The target is adenylate cyclase type 10 from Desmophyllum pertusum.

Target sequence: MSVHGFVKIVEFWLLKLHDDGKNKQNEHEVHKALKRLKDALHHHPLFDARRLHLLAYHNLLRGKKDKCKAKLRKCCSRSKRMGLWLEVEWANKNMKEWFNDEKESEESEKGYQGTSMFTLPKPTRD

Starting minibinder sequence: DFYDLFEGLNDEGLEFADQSLVDFRDQILAKGVNLSKASNKEIKDLFSLMEKTFKKFAKGDKEKAAKKLKKAIDSFVKKFAN

The two are predicted to dock like this:
Amino acid sequence: MSVHGFVKIVEFWLLKLHDDGKNKQNEHEVHKALKRLKDALHHHPLFDARRLHLLAYHNLLRGKKDKCKAKLRKCCSRSKRMGLWLEVEWANKNMKEWFNDEKESEESEKGYQGTSMFTLPKPTRD
Amino acid sequence: DFYDLFEGLNDEGLEFADQSLVDFRDQILAKGVNLSKASNKEIKDLFSLMEKTFKKFAKGDKEKAAKKLKKAIDSFVKKFAN
């Protein structure tokens, strides 16, 4: 099974959850996808940093901002130890986008150019 | 469910599947696709088509599988973009 493919499935269901808002069926699909990703990572610890990043986003969508930040910091720490500098850059960009004023964070992004990197959209306010 | 998408694929099929899913994600974000308008059936149907085209690609029917999948993704994105 492709770990990279499972990452994209989790990302899809998180984007679906973002668009739908709170929804038991979508939470179930996110949980199933995360479990599949975790199972696929059993012997591939280098990819656990991306899983932590996606867990952070899931917590953000559930309104658990402190847990989101904790997971993002853990993702950054593991990524730095493992030399996954693109993951660090993506996590830092998401941290700024999700918790900073939208105008304040734009200038720091000019030095980043990843072909497959993207910023996950922050939730719509209640 | 859709997590069976990768079952039985060779290396070429896995690479095609990953790139196809990356392209799909990128289009969703770039074109402002509203996934709340897509029913579970519509999503399930798309993932079922993806599974079939990944397997056809892996078995050597690469050009036709890639063209069919690209058309299906483009149609899905256009249907739910505003």

Nothing here is measured in a laboratory: the structures and the effect of each substitution are computed predictions.

## Variant 1: V33P

Binder V33 sits in the loop after helix 2 and only grazes target D19. Relative to the starting design, which is the first baseline, V33P is predicted to be detrimental to binding.

The proline rests against target H18 and P121, but binder D1 loses its salt bridge to target K32, and binder L21 loses contact with target I9. Proline restricts the backbone, so it may change how the neighboring helices settle.

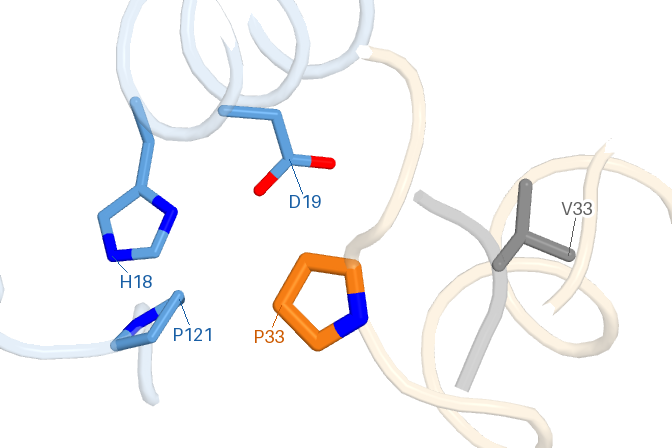
V33P near target H18, D19 and P121, with the old binder laid onto the new pose (old side chain gray, new orange, target residues blue). In every panel, a dashed line is a polar contact in that particular model; only those that persist from model to model count as bonds in the text.

## Variant 2: L21K

L21, on binder helix 2, lies against target K8 and I9. Incorporating L21K is expected to reduce affinity sharply.

The binder can no longer be placed reliably on the target. A likely reason is that lysine brings a positive charge into a nonpolar contact, right beside the positive target K8.

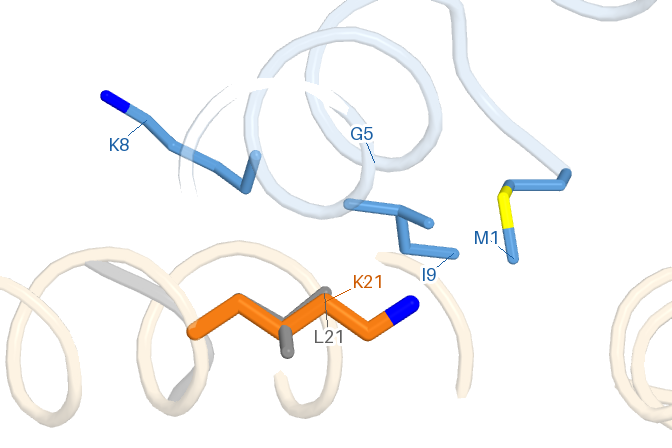
L21K with target M1, G5, K8 and I9.

## Variant 3: L35R

Binder loop residue L35 nestles among target F12, L15, K16 and D19, with backbone hydrogen bonds to the last two. In the prediction, L35R seems to hurt binding badly.

Arginine reaches the same residues and forms a salt bridge with target D19, but the backbone bond to that residue disappears, as do salt bridges to target K8 and K32. A new charge pair apparently cannot replace the fit of leucine.

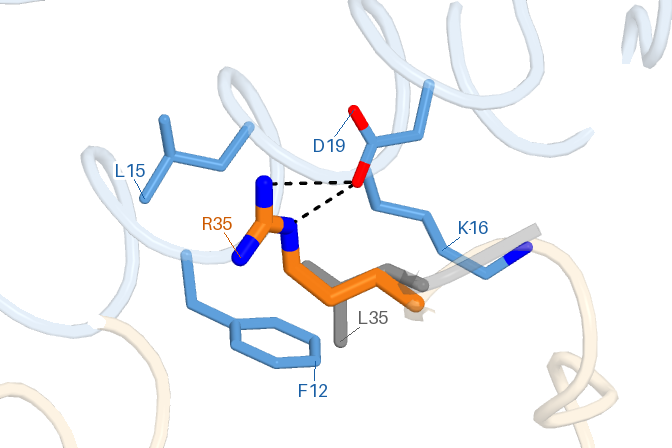
L35R with target F12, L15, K16 and D19.

## Variant 4: S36K+N40M

Binder S36, in the same loop, touches target D19 and D20, while N40 on binder helix 3 just brushes target Q25. Given S36K+N40M, the binder is predicted to bind better, and this variant becomes the baseline.

K36 lies against target D20, and M40 spreads across target W13, Q25 and E29. Methionine plausibly covers the tryptophan better than a short polar side chain can, while lysine suits an acidic neighborhood. Neither is tested alone, so the credit cannot be assigned.

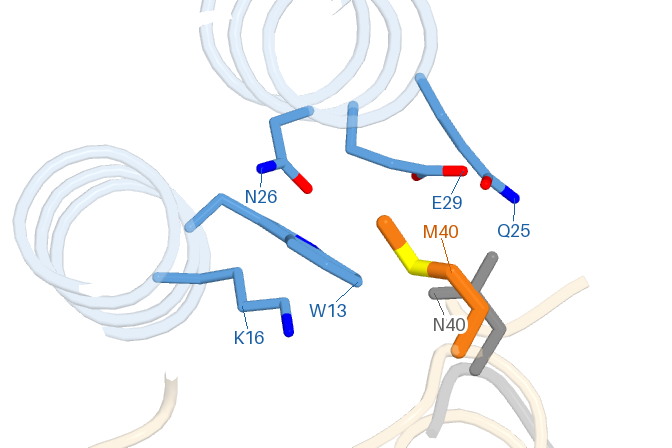
N40M with target W13, K16, Q25, N26 and E29.

## Variant 5: Y3F

Y3, on binder helix 1, hydrogen-bonds to the backbone of target E29 and A33 and leans on target K32, A33 and R36. The binding prediction for Y3F is essentially no change, so the baseline keeps tyrosine.

Phenylalanine lacks those hydrogen bonds but contacts target F6, I9, A33 and R36. Nonpolar packing may make up for the missing hydroxyl.

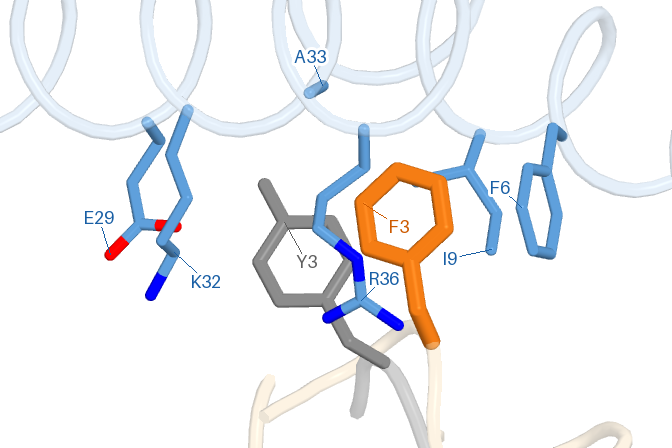
Y3F with target F6, I9, E29, K32, A33 and R36.

## Variant 6: F24L

F24, on binder helix 2, rests against target F12. With F24L, the modelled binder may well bind more avidly, and the substitution joins the baseline.

Leucine keeps the same partner. Elsewhere, binder L14 gains contact with target S2, and binder Y3 gives up its hydrogen bonds to the target backbone. The contacts do not clearly explain the gain, though a smaller side chain may fit more easily beside the target's ring.

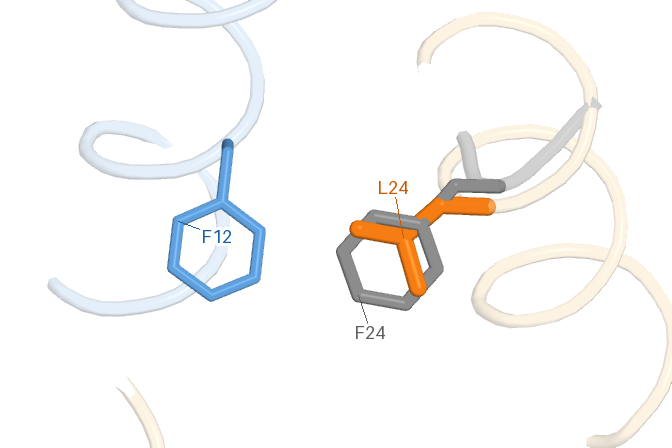
F24L with target F12.

## Variant 7: F2Y+V22T

In the baseline, F2 on binder helix 1 has no consistent partner, and V22 on helix 2 touches target K8. F2Y+V22T is predicted to be beneficial for binding, and both substitutions are carried forward.

Each adds a hydroxyl: Y2 hydrogen-bonds to target E29, and T22 to target K8. Offering polar partners to charged surface residues, with little change in size, is a plausible benefit, but either substitution could be responsible.

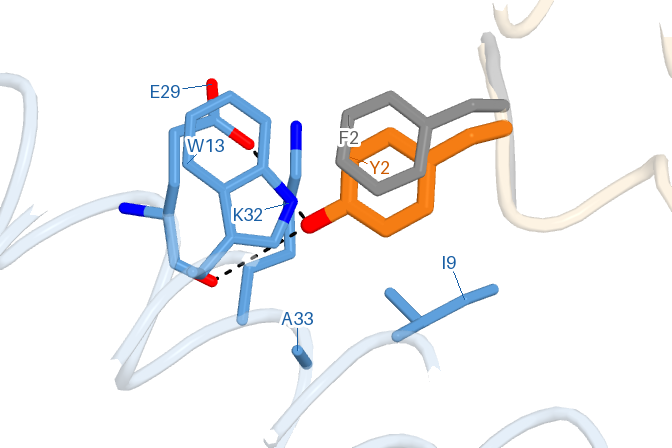
F2Y with target I9, W13, E29, K32 and A33.

## Variant 8: Y2F+L35R

Binder Y2 bonds to target E29, while binder L35 holds the loop against target F12, L15, K16 and D19. Incorporating Y2F+L35R is expected to reduce affinity greatly.

F2 touches target I9. R35 pairs with target D19 and bonds to the backbone of target L15, but lets go of target F12 and K16. Because L35R alone does great harm in variant 3, it is probably the main cause here.

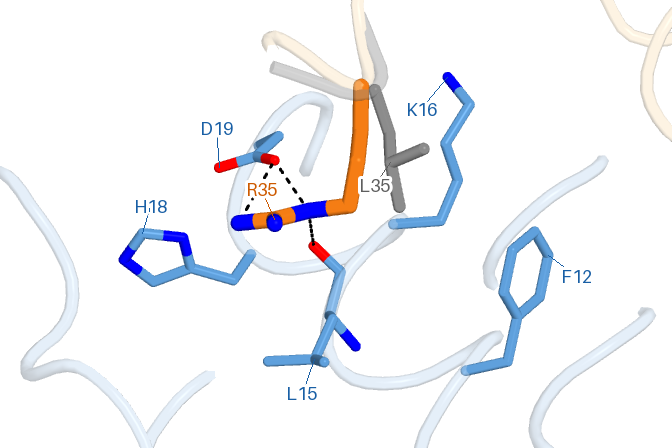
L35R with target F12, L15, K16, H18 and D19.

## Variant 9: R25W+L35H

R25, on binder helix 2, forms a salt bridge with target E11 and touches target F118, though it lies near the like charge of target K8. Binder L35 fills its site between target F12 and D19. As modelled, R25W+L35H seems to hurt binding severely.

No dependable arrangement of the complex emerges. Removing a charge pair and making the loop leucine more polar could both contribute.

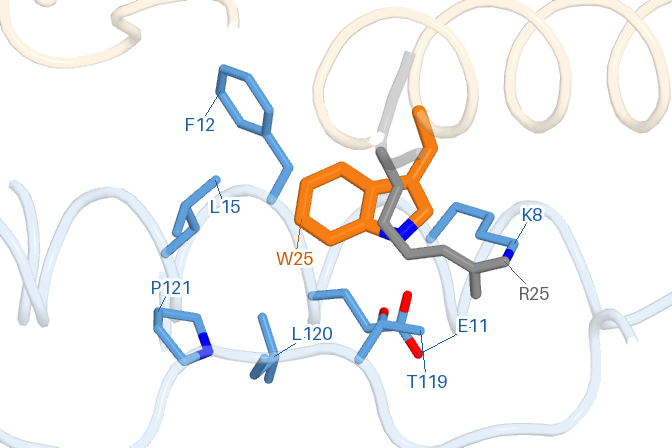
R25W with target K8, E11, F12, L15, T119, L120 and P121.

## Variant 10: D18G

D18, on binder helix 2, touches target H4 and forms a salt bridge with target K8. Given D18G, the binder is predicted to bind worse.

Glycine makes only glancing contact with target K8. The missing salt bridge is the simplest explanation, although glycine also tends to destabilize helices.

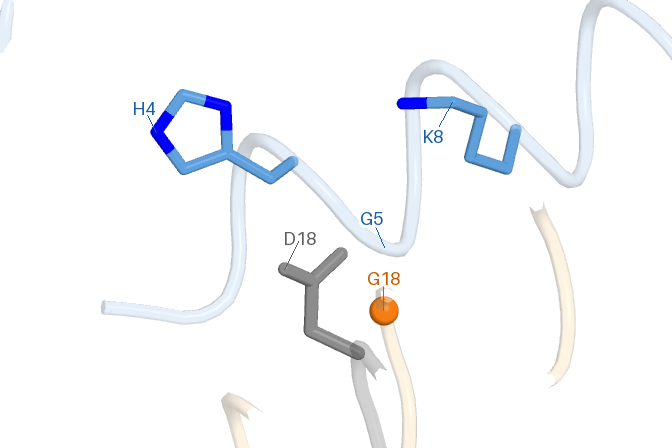
D18G with target H4, G5 and K8.

## Variant 11: Y3F+K44A

Binder Y3 now lies along target K32 and R36, and K44 on binder helix 3 forms a salt bridge with target E29. The computed result for Y3F+K44A is no appreciable change in binding, and the baseline stands.

F3 keeps both partners and adds target A33, whereas A44 makes no lasting contact. Since Y3F alone is also neutral, the K44 salt bridge appears dispensable.

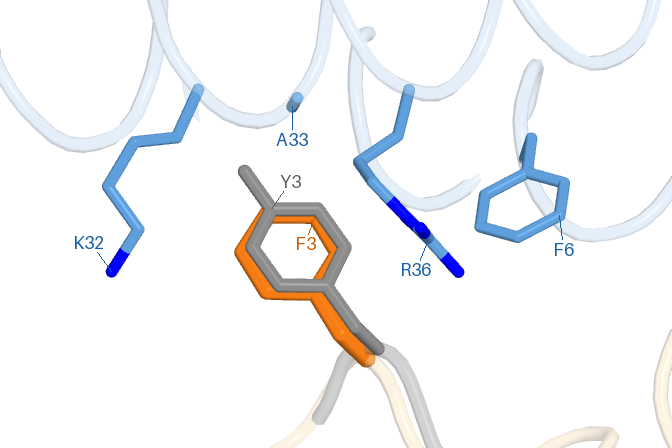
Y3F with target F6, K32, A33 and R36.

## Variant 12: L21N+D26L

On binder helix 2, L21 covers target G5, K8 and I9, while D26 has no regular partner. With L21N+D26L, the modelled binder may well bind far less avidly.

Its position on the target becomes uncertain. D26L cannot be excluded as a cause, but the resemblance to L21K suggests that this patch tolerates a polar replacement poorly, even an uncharged one.

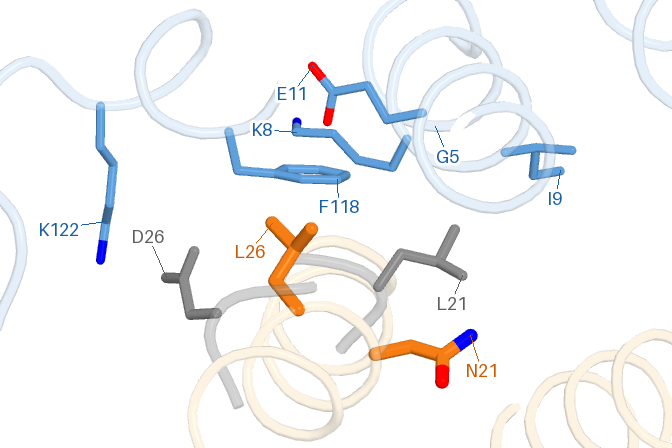
L21N+D26L laid onto the earlier design's pose, with target G5, K8, I9, E11, F118 and K122.

## Variant 13: I43W

I43, on binder helix 3, fits against target F12, W13 and K16. Relative to the baseline, I43W is predicted to be highly detrimental to binding.

Tryptophan touches the same residues, but the surrounding contacts rearrange. Target F12 loses binder L35 and meets binder L21 and R25, while binder L14 parts from target S2. The large ring probably overfills the site and displaces its neighbors.

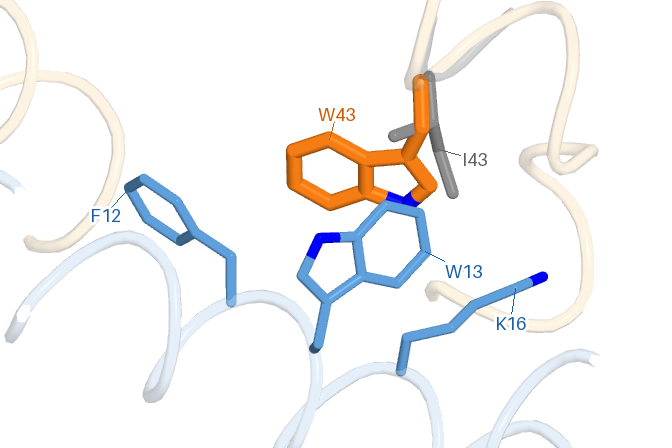
I43W with target F12, W13 and K16.

## Variant 14: A30Y+K44N

A30, on binder helix 2, makes no persistent contact, and binder K44 pairs with target E29. Incorporating A30Y+K44N is expected to leave affinity about the same, and neither is kept.

Y30 reaches target F118, while N44 loses the salt bridge. The effects might cancel, but variant 11 also suggests that position 44 contributes little, which would make the new aromatic contact similarly unimportant.

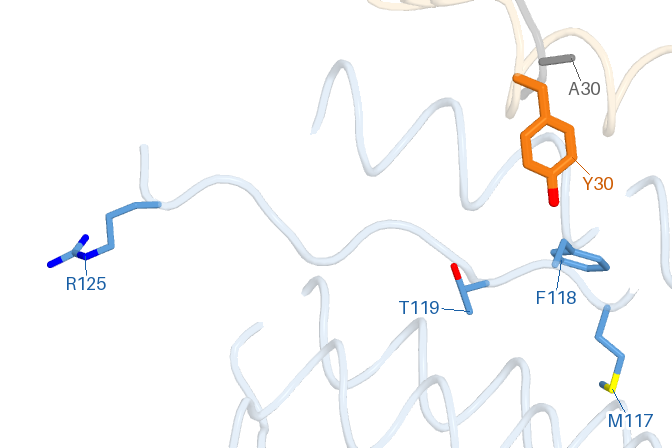
A30Y with target M117, F118, T119 and R125.

## Variant 15: L14F+D18E

On binder helix 2, L14 touches target M1 and S2, and D18 engages target H4 and K8. In the prediction, L14F+D18E seems to hurt binding.

F14 keeps the same partners. E18 still touches target H4 but forms no salt bridge with target K8, which also loses its hydrogen bond to binder T22. As with D18G, the loss may reflect poorer pairing with that lysine, here through excess length, though L14F may contribute.

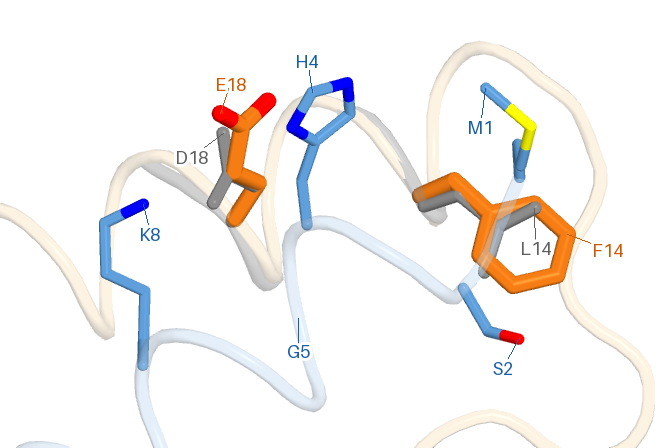
L14F+D18E with target M1, S2, H4, G5 and K8.

## Variant 16: F6E+R25K

F6 on binder helix 1 covers target S2, G5, F6 and I9, while binder R25 engages target E11 and F118. Given F6E+R25K, the binder is predicted to bind much worse.

The binder shifts on the target, and its E6 leaves the patch, merely skimming target H44. K25 preserves the salt bridge to target E11. Placing a carboxylate on a largely nonpolar surface is therefore the likelier cause, although the substitutions are not separated.

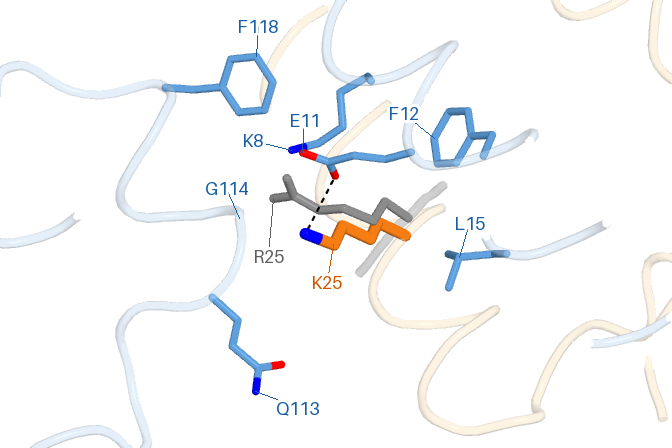
R25K with target K8, E11, F12, L15, Q113, G114 and F118.

## Variant 17: Y2R+D26V

Binder Y2 hydrogen-bonds to target E29, and binder D26 has no stable contact. The binding prediction for Y2R+D26V is a loss.

Neither new residue engages the target consistently, and binder D18 slips away from target H4. Arginine may be unwelcome near target K32, or the branched valine may suit helix 2 poorly. The contacts do not settle the matter.

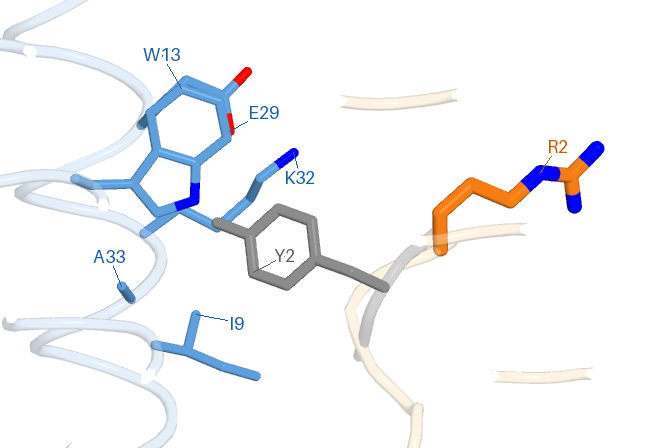
Y2R with target I9, W13, E29, K32 and A33.

## Variant 18: Y2M

Here binder Y2, with its hydrogen bond to target E29, is replaced alone. With Y2M, the modelled binder may well bind much as before, so tyrosine stays.

Methionine trades the hydrogen bond for contact with target I9. Position 2 thus seems able to use either a polar or a nonpolar partner.

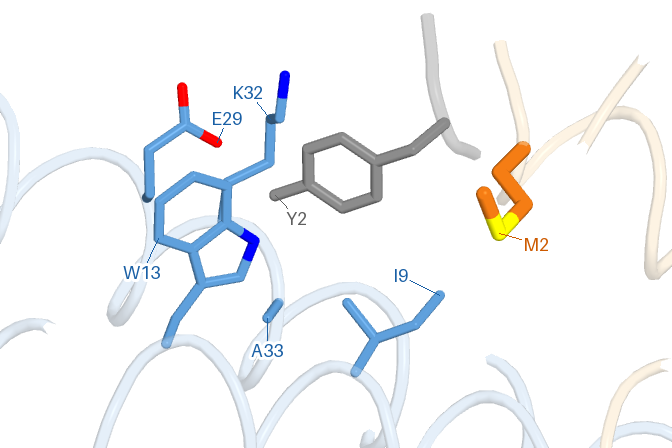
Y2M with target I9, W13, E29, K32 and A33.

## Variant 19: L21R

Binder L21 sits over target G5, K8 and I9. Relative to the baseline, L21R is predicted to be detrimental to binding and is not adopted.

Arginine retains target K8 and I9 but loses G5. Its hydrocarbon stem may partly stand in for leucine, while its charge probably suits the site poorly, in keeping with the lysine and asparagine variants.

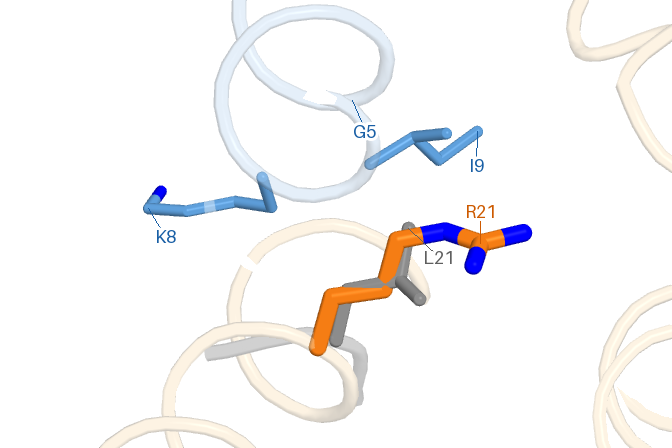
L21R with target G5, K8 and I9.

## The resulting design

The best design is variant 7, which carries F2Y+V22T+F24L+S36K+N40M. It is predicted to bind far better than the starting design, and its interface is modelled with confidence.

Final sequence: DYYDLFEGLNDEGLEFADQSLTDLRDQILAKGVNLKKASMKEIKDLFSLMEKTFKKFAKGDKEKAAKKLKKAIDSFVKKFAN

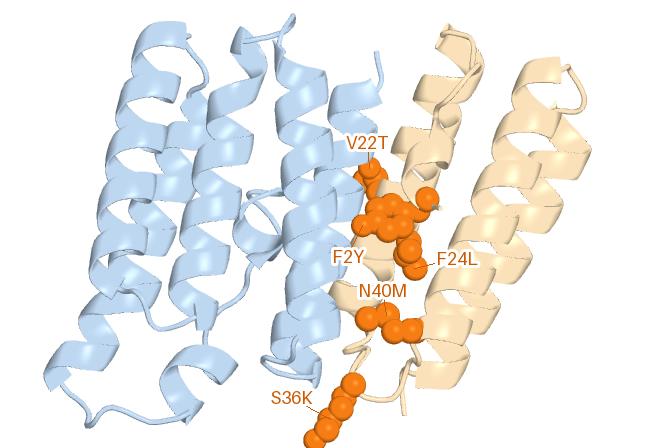
The final complex, with the target pale blue, the binder pale orange and the side chains that differ from the start as orange spheres.

## What the target wants

The predictions favor well-fitted nonpolar side chains along the target helix bearing G5, I9, F12, W13 and L15. The clearest cases are leucine at binder positions 21 and 35 and isoleucine at 43, with less direct support for phenylalanine at 6. Beside target F12, moderate size is preferred: leucine surpasses phenylalanine at binder position 24, and isoleucine far surpasses tryptophan at 43.

Around this core, the predictions favor polar partners of suitable reach, with binder D18 and T22 meeting target K8, and binder R25 meeting target E11. Binder K36 and M40 are favored as a pair, as are Y2 and T22. There is latitude for methionine at binder position 2, phenylalanine at 3 and, apparently, smaller residues at 44.

The changes to avoid, as modelled, are charged or polar residues at binder positions 6, 21 and 35, a bulky ring at 43, proline at 33, and loss of the salt bridge at 18. In these predictions, a new contact does not repay disturbing the nonpolar core.